The target was a glutaredoxin-like protein from Strongyloidea.

Target sequence: MLCLSRAQTITSPLLGRFLSSPFLQYSTGSQKVFTLYTTENCGLCAYFKNRLDAYRSTKKPDWSYVEKDLKTSPKEIFEKYKHDVPVLLYEDKLLLKHKFSGNRLEDRLLDIFPK

Starting minibinder sequence: MSEEEFVRLMWRYHGYFDYESEEEIRRALAAGERGRIRRELEEIYRFANPEEKPDFRRLIEALA

Modelled complex:
Amino acid sequence: MLCLSRAQTITSPLLGRFLSSPFLQYSTGSQKVFTLYTTENCGLCAYFKNRLDAYRSTKKPDWSYVEKDLKTSPKEIFEKYKHDVPVLLYEDKLLLKHKFSGNRLEDRLLDIFPK
Amino acid sequence: MSEEEFVRLMWRYHGYFDYESEEEIRRALAAGERGRIRRELEEIYRFANPEEKPDFRRLIEALA
């Protein structure tokens, strides 16, 4: 028995590669990465992230995000967004702030990435 | 707590909700959305700071 598949197409499975490593199935060379700026002890930030993560789990979009602490960000970034946390950005473009809404996110993404 | 006090306290925390005004909150209450609002408040309570939790508890209890 091959290590990962009953089906036996028996090529050499590098195959951990398609049965044991779903990571490769989700990797794209041009995946967009958004930035979520938050601060510590921010209930609104935690709630926003919870809704963002639920959205991603349900819709499985082709983008991902990283979370960054605004207070340890460069001063220019801190001054720009200090009143906007939680704020979700793509590069220098505002996607959402304060309130998470999947519908508004989708509308904003269509505006930025037509088609 | 009065409806006006409820609406004002909800609005203090409007960042947690997708309402754009106190009037929108009033309309949601009038439209019979108390159960949905209560469940949303209960979810928010799990994330709220300790300083905020008493206010959210008051809101939840007002809808019981």

All structures and changes in binding described here were computational predictions, not laboratory measurements.

## Variant 1

The E40->M + E52->F variant was set against the running best, initially the starting design, and its predicted binding was far inferior. Binder E40 in helix 3 had only grazed target Y47, as binder E52 in helix 4 had grazed target G43. With hydrophobic residues replacing both glutamates, the binder could not be placed reliably. Such light contacts did not explain so large a loss.

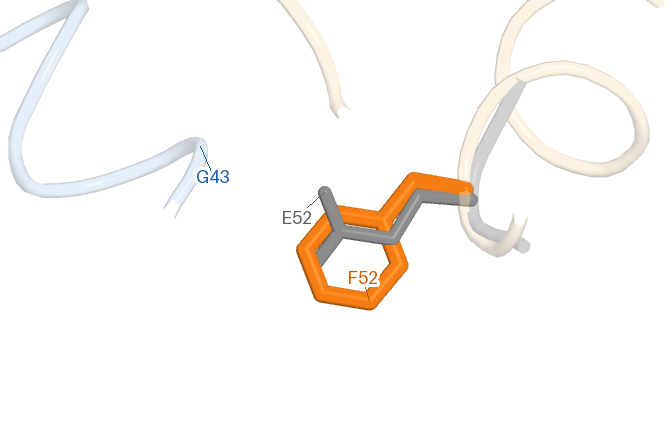
E52->F near target G43, overlaid on the earlier pose, with the old side chain gray, the new one orange and the target blue. Here and below, any dashes link polar atoms that lie close in one sampled model; the text follows the consensus of the predictions, so the two can differ.

## Variant 2

Y16->F + F47->N gave a large loss in predicted affinity. Binder Y16 in helix 1 had rested against target G43, L44 and Y47 and hydrogen-bonded to the L44 backbone, while binder F47 in helix 3 had covered target A46, Y47 and N50. No dependable pose remained. Removing the tyrosine hydroxyl, exchanging the ring at position 47 for a small amide, or both could have been responsible.

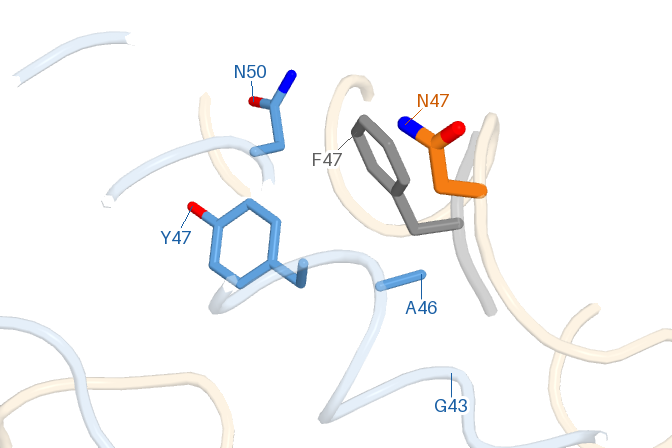
F47->N overlaid on the earlier pose, beside target G43, A46, Y47 and N50.

## Variant 3

Judged against the running best, I44->M + E52->K conferred greatly diminished binding in the prediction. Binder I44 in helix 3 had leaned on target Y47, and binder E52 had brushed target G43; the variant's placement was uncertain. Flexible methionine may have supported the target ring less well than branched isoleucine, although the charge reversal at position 52 could also have mattered.

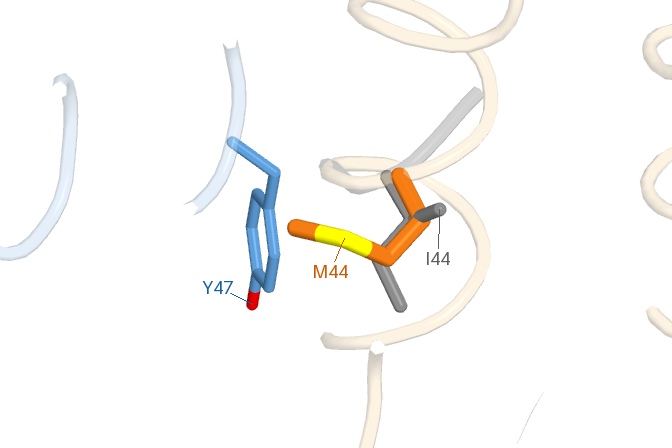
I44->M superimposed on the earlier pose, next to target Y47.

## Variant 4

Y16->F + E52->M was predicted to be a severe setback. Phenylalanine preserved the binder's ring but lacked the hydroxyl suited to bonding with the target L44 backbone, and methionine replaced a glutamate that had scarcely reached target G43. The complex could not be modelled with confidence. The parallel with variant 2 suggested a role for the hydroxyl, though neither variant isolated it.

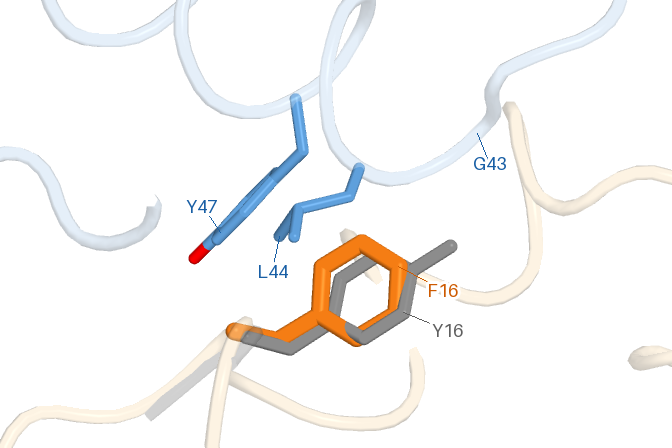
Y16->F overlaid on the earlier pose, among target G43, L44 and Y47.

## Variant 5

After Y16->N + N49->Q, the computed affinity was much lower. Binder N49, in a loop, had hydrogen-bonded to the backbone of target N41 and G43, adjoining the patch occupied by binder Y16. No reliable arrangement emerged. Asparagine was probably too short to stand in for tyrosine, and the extra methylene of glutamine may have pushed the amide at position 49 out of alignment.

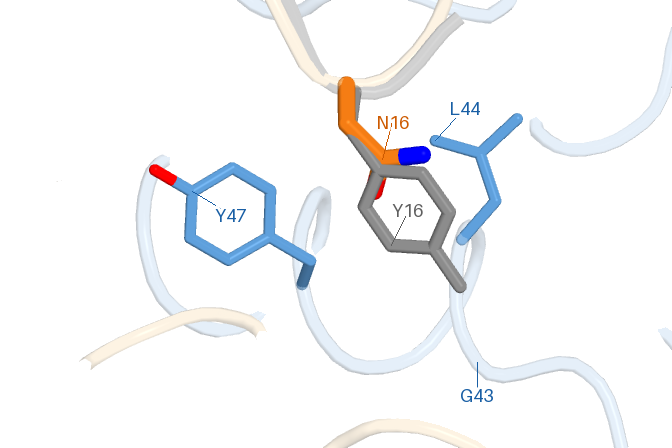
Y16->N superimposed on the earlier pose, with target G43, L44 and Y47.

## Variant 6

Modelled binding strength for Y16->M + E40->V seemed far lower than for the running best. Methionine offered neither the flat ring nor the hydroxyl that binder Y16 had presented to the surface around target L44. Valine, a relatively poor helix former, replaced binder E40 at the margin of target Y47. Either could have contributed, and the pose was too uncertain to assign new contacts.

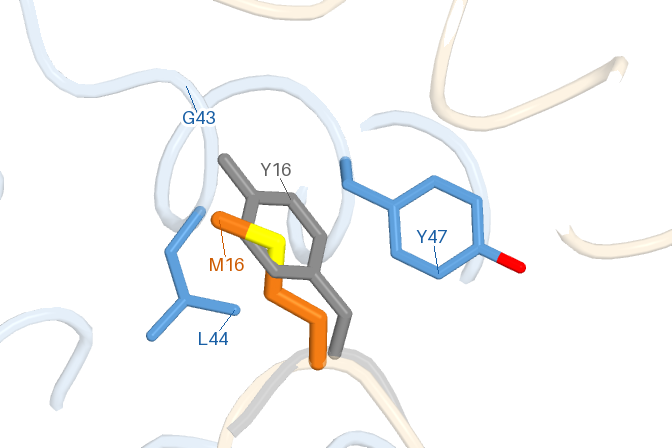
Y16->M placed on the earlier pose, beside target G43, L44 and Y47.

## Variant 7

When Y16->A + D18->E was set against the running best, its predicted binding was greatly inferior. Alanine removed most of the binder side chain that had met target G43, L44 and Y47. In the following loop, glutamate retained the charge of binder D18, which had formed a salt bridge with target R104, but extended its reach. The resulting pose was unreliable, plausibly through loss of the ring, although the longer acid could not be cleared of blame.

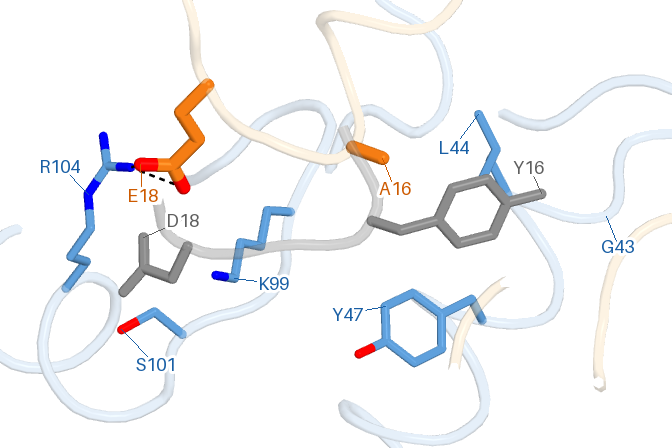
Y16->A + D18->E with target G43, L44, Y47, K99, S101 and R104.

## Variant 8

H14->W + Y16->L led to a steep loss in predicted affinity. Binder H14 in helix 1 had made only glancing contact with target K99, and tryptophan added considerable bulk there. Leucine kept binder position 16 hydrophobic but could not reproduce the side-chain hydrogen bond to the target L44 backbone. Without a trustworthy pose, both crowding and the missing bond remained possible explanations.

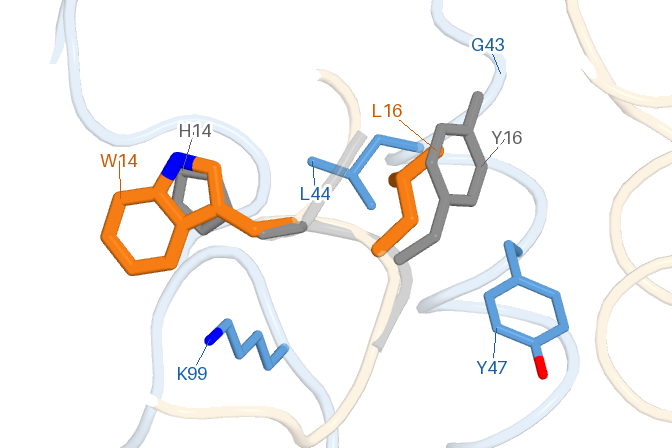
H14->W + Y16->L overlaid on the earlier pose, with target G43, L44, Y47 and K99.

## Variant 9

Relative to the running best, E40->V + F47->N conferred much weaker modelled binding. Both substitutions lay in binder helix 3, where E40 had skimmed target Y47 and F47 had lain across target A46, Y47 and N50. The variant found no well-defined position. Losing the broad phenylalanine surface was a plausible cause, but each substitution had already appeared in another unsuccessful pair.

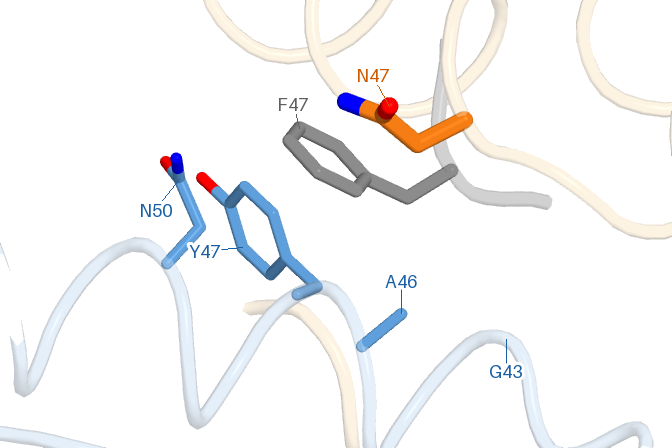
F47->N superimposed on the earlier pose, near target G43, A46, Y47 and N50.

## Variant 10

F17->Y + F47->I was, by prediction, a major setback. Binder loop residue F17 had bonded to target K99 through its backbone, which tyrosine could in principle also do. Isoleucine preserved the hydrophobicity of binder F47 but not its flat face against the target helix. No convincing pose was obtained, hinting that shape mattered at position 47, though the added hydroxyl at position 17 might also have interfered.

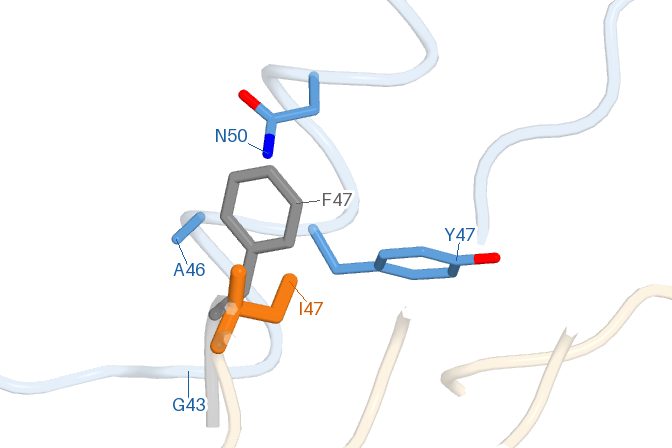
F47->I beside target G43, A46, Y47 and N50.

## Variant 11

After D18->Q + E20->D, the predicted affinity was much higher. Binder position 18 gave up its salt bridge with target R104, and the new glutamine hydrogen-bonded to the backbone of target F100. Further along the binder loop, D20 took over the pairing with R104, whereas E20 had made no lasting target contact. Binder H14 also gained a backbone hydrogen bond to target K99.

The loop thus kept its charge pair while adding hydrogen bonds, which probably seated it more securely, although neither substitution could be credited alone. Both were carried forward in the new running best.

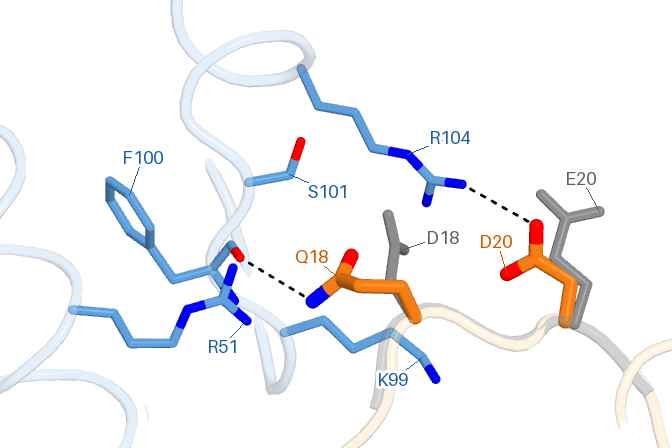
D18->Q + E20->D with target R51, K99, F100, S101 and R104.

## Variant 12

Computed binding strength for Y16->N + E40->I appeared far below that of the new running best. A short amide replaced the binder ring that had fitted against target G43, L44 and Y47, and a branched hydrophobic residue replaced the glutamate bordering target Y47. The binder's placement became uncertain, suggesting that the revised loop could not compensate for disruption of this patch.

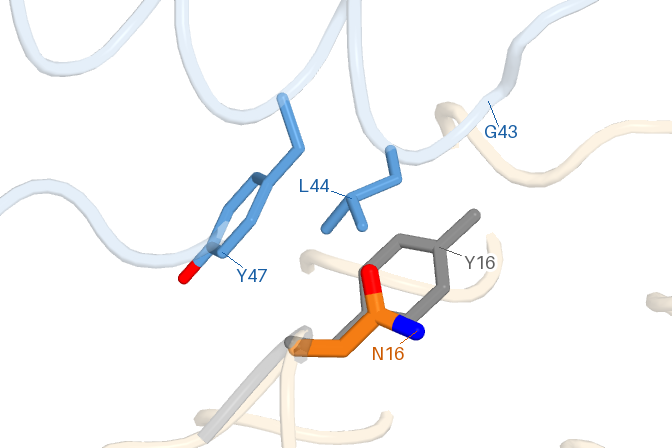
Y16->N overlaid on the earlier pose, facing target G43, L44 and Y47.

## Variant 13

The D20->F + E43->R variant was compared with the running best, and its expected binding was far inferior. Phenylalanine could not maintain the salt bridge from binder D20 to target R104, while arginine reversed the charge of binder E43, which had rested on target Y47 from helix 3. No reliable complex resulted. Removing acids and adding a base probably suited this site poorly, given target R51, K99 and R104.

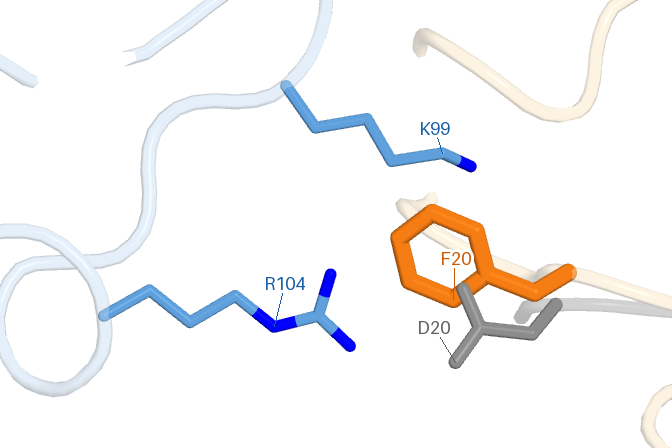
D20->F placed on the earlier pose, near target K99 and R104.

## Variant 14

H14->E + I44->Y produced a large loss in predicted affinity. Binder H14 had formed a backbone hydrogen bond with target K99, and binder I44 had sat against target Y47; the replacements' contacts could not be established. A bulky tyrosine may have crowded the space that isoleucine filled. An acid near lysine was chemically reasonable, but this pair did not separate the two effects.

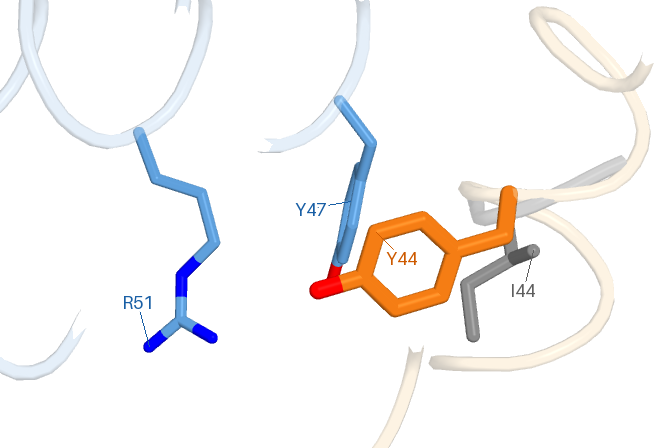
I44->Y superimposed on the earlier pose, beside target Y47 and R51.

## Variant 15

Judged against the running best, Q18->E + R36->A conferred greatly diminished predicted binding. Binder E18 lay against target K99 and formed a salt bridge with target R104, in place of the glutamine's bond to the target F100 backbone. The backbone hydrogen bonds from binder H14 and F17 to target K99 also disappeared.

Glutamate cannot donate a hydrogen bond as the glutamine amide can, and attraction to R104 may have drawn the loop out of position. Binder position 36 in helix 3 had no persistent target contact as either arginine or alanine, though an indirect effect remained possible.

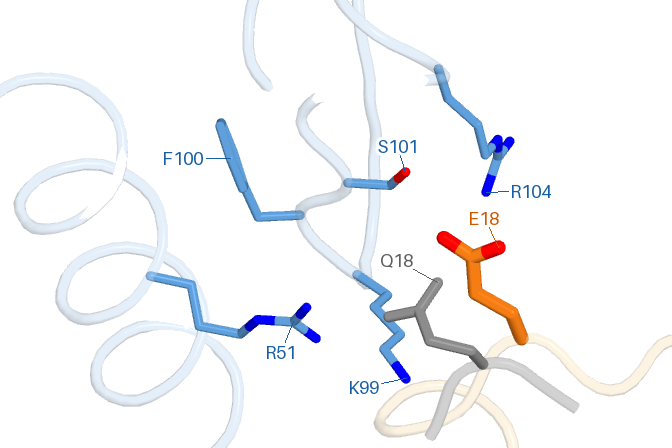
Q18->E among target R51, K99, F100, S101 and R104.

## Variant 16

H14->E + G15->N was predicted to be an improvement. At the end of binder helix 1, E14 formed a salt bridge with target K99 in place of the histidine's backbone hydrogen bond. Binder N15 settled against target L44 and H98, where glycine had only brushed these residues and K99.

Charge pairing and fuller packing could both have helped. The result also pointed to I44->Y as the likelier liability in variant 14, which had shared H14->E. Both substitutions were retained, and this variant became the running best.

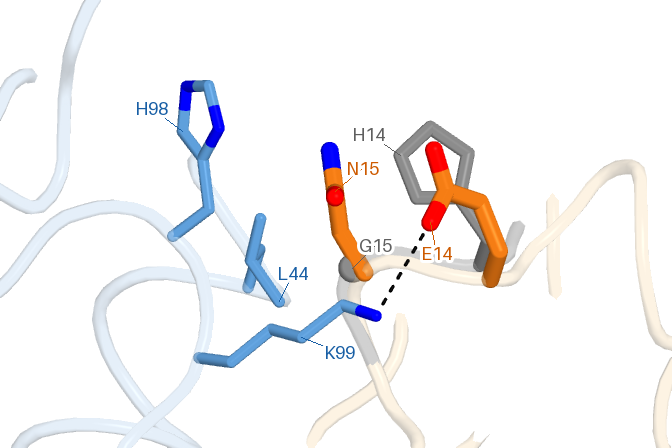
H14->E + G15->N with target L44, H98 and K99.

## Variant 17

After N15->L + E43->Y, the modelled affinity was lower. Binder L15 still met target L44 and H98, and binder Y43 preserved the contact with target Y47 while adding a hydrogen bond to target N50. The contacts therefore did not explain the decline. Removing an acid near a basic surface, or a polar group at position 15, may have outweighed the added bond.

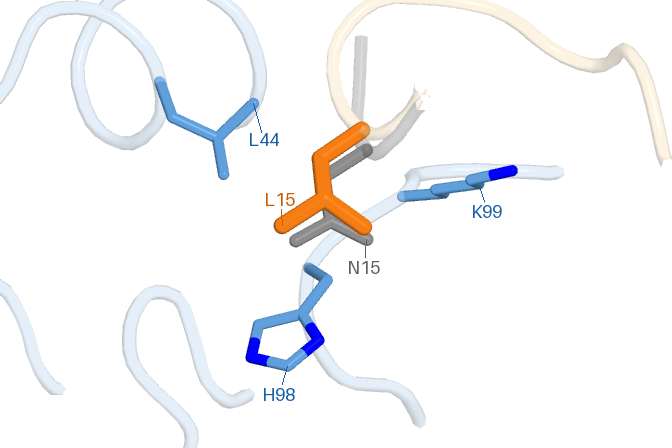
N15->L beside target L44, H98 and K99.

## Variant 18

Predicted binding strength for Y16->F + F17->M was far lower than for the running best. Binder F16 remained against target G43, L44 and Y47 but lost the hydrogen bond to the L44 backbone. Binder M17 only grazed target K99, without the backbone bond made by F17, perhaps because the new side chain altered the loop's shape. Ring packing thus appeared insufficient without these bonds, although the loss could not be apportioned between the substitutions.

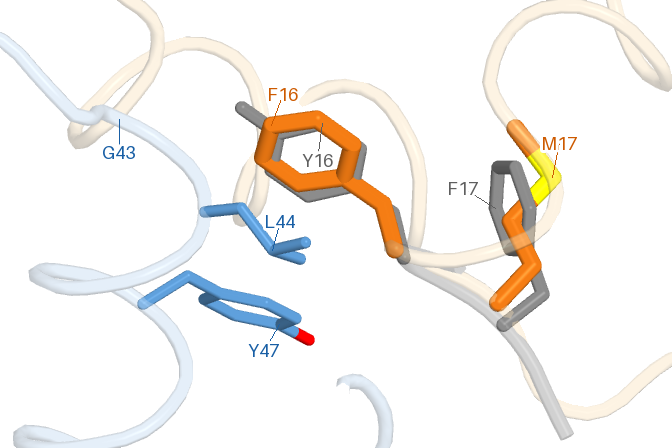
Y16->F + F17->M with target G43, L44 and Y47.

## The resulting design and its interface

The best design overall was variant 16, which carried H14->E + G15->N + D18->Q + E20->D and was predicted to bind far better than the starting design.

Final sequence: MSEEEFVRLMWRYENYFQYDSEEEIRRALAAGERGRIRRELEEIYRFANPEEKPDFRRLIEALA

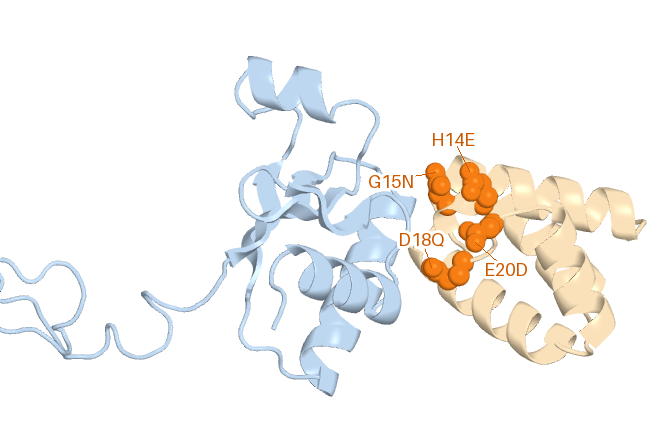
The whole final complex, with the target pale blue, the binder pale orange and side chains differing from the start shown as orange spheres.

The predictions favored a binder that engaged two neighboring surfaces. On the target helix spanning G43 to N50, they favored tyrosine at binder position 16, combining ring packing with a hydrogen bond to the target L44 backbone. Every variant that replaced it fared far worse, although each carried a second substitution. The binder's acidic E43, branched I44 and aromatic F47 gathered around target Y47, and the short amide of binder N49 reached the backbone of target N41 and G43.

Along target H98 to R104, the predictions favored precisely placed polar groups: glutamate at binder position 14 for target K99, aspartate at 20 for target R104, asparagine at 15 against target L44 and H98, and neutral glutamine at 18 for the target F100 backbone. Binder F17 and Y19 completed this surface with backbone hydrogen bonds to target K99.

With the caveat that substitutions were always paired, the predictions argued against replacing binder Y16, removing the ring at 47, placing a longer or bulkier residue at 44, returning an acid to 18, or giving up the acids at 20 and 43. Variants replacing the peripheral binder glutamates E40 and E52 also fared badly, so light contact did not mark a position as safe to change. Nor did a new salt bridge or hydrogen bond ensure a predicted gain; the favored variants added contacts while leaving most of the surrounding network intact.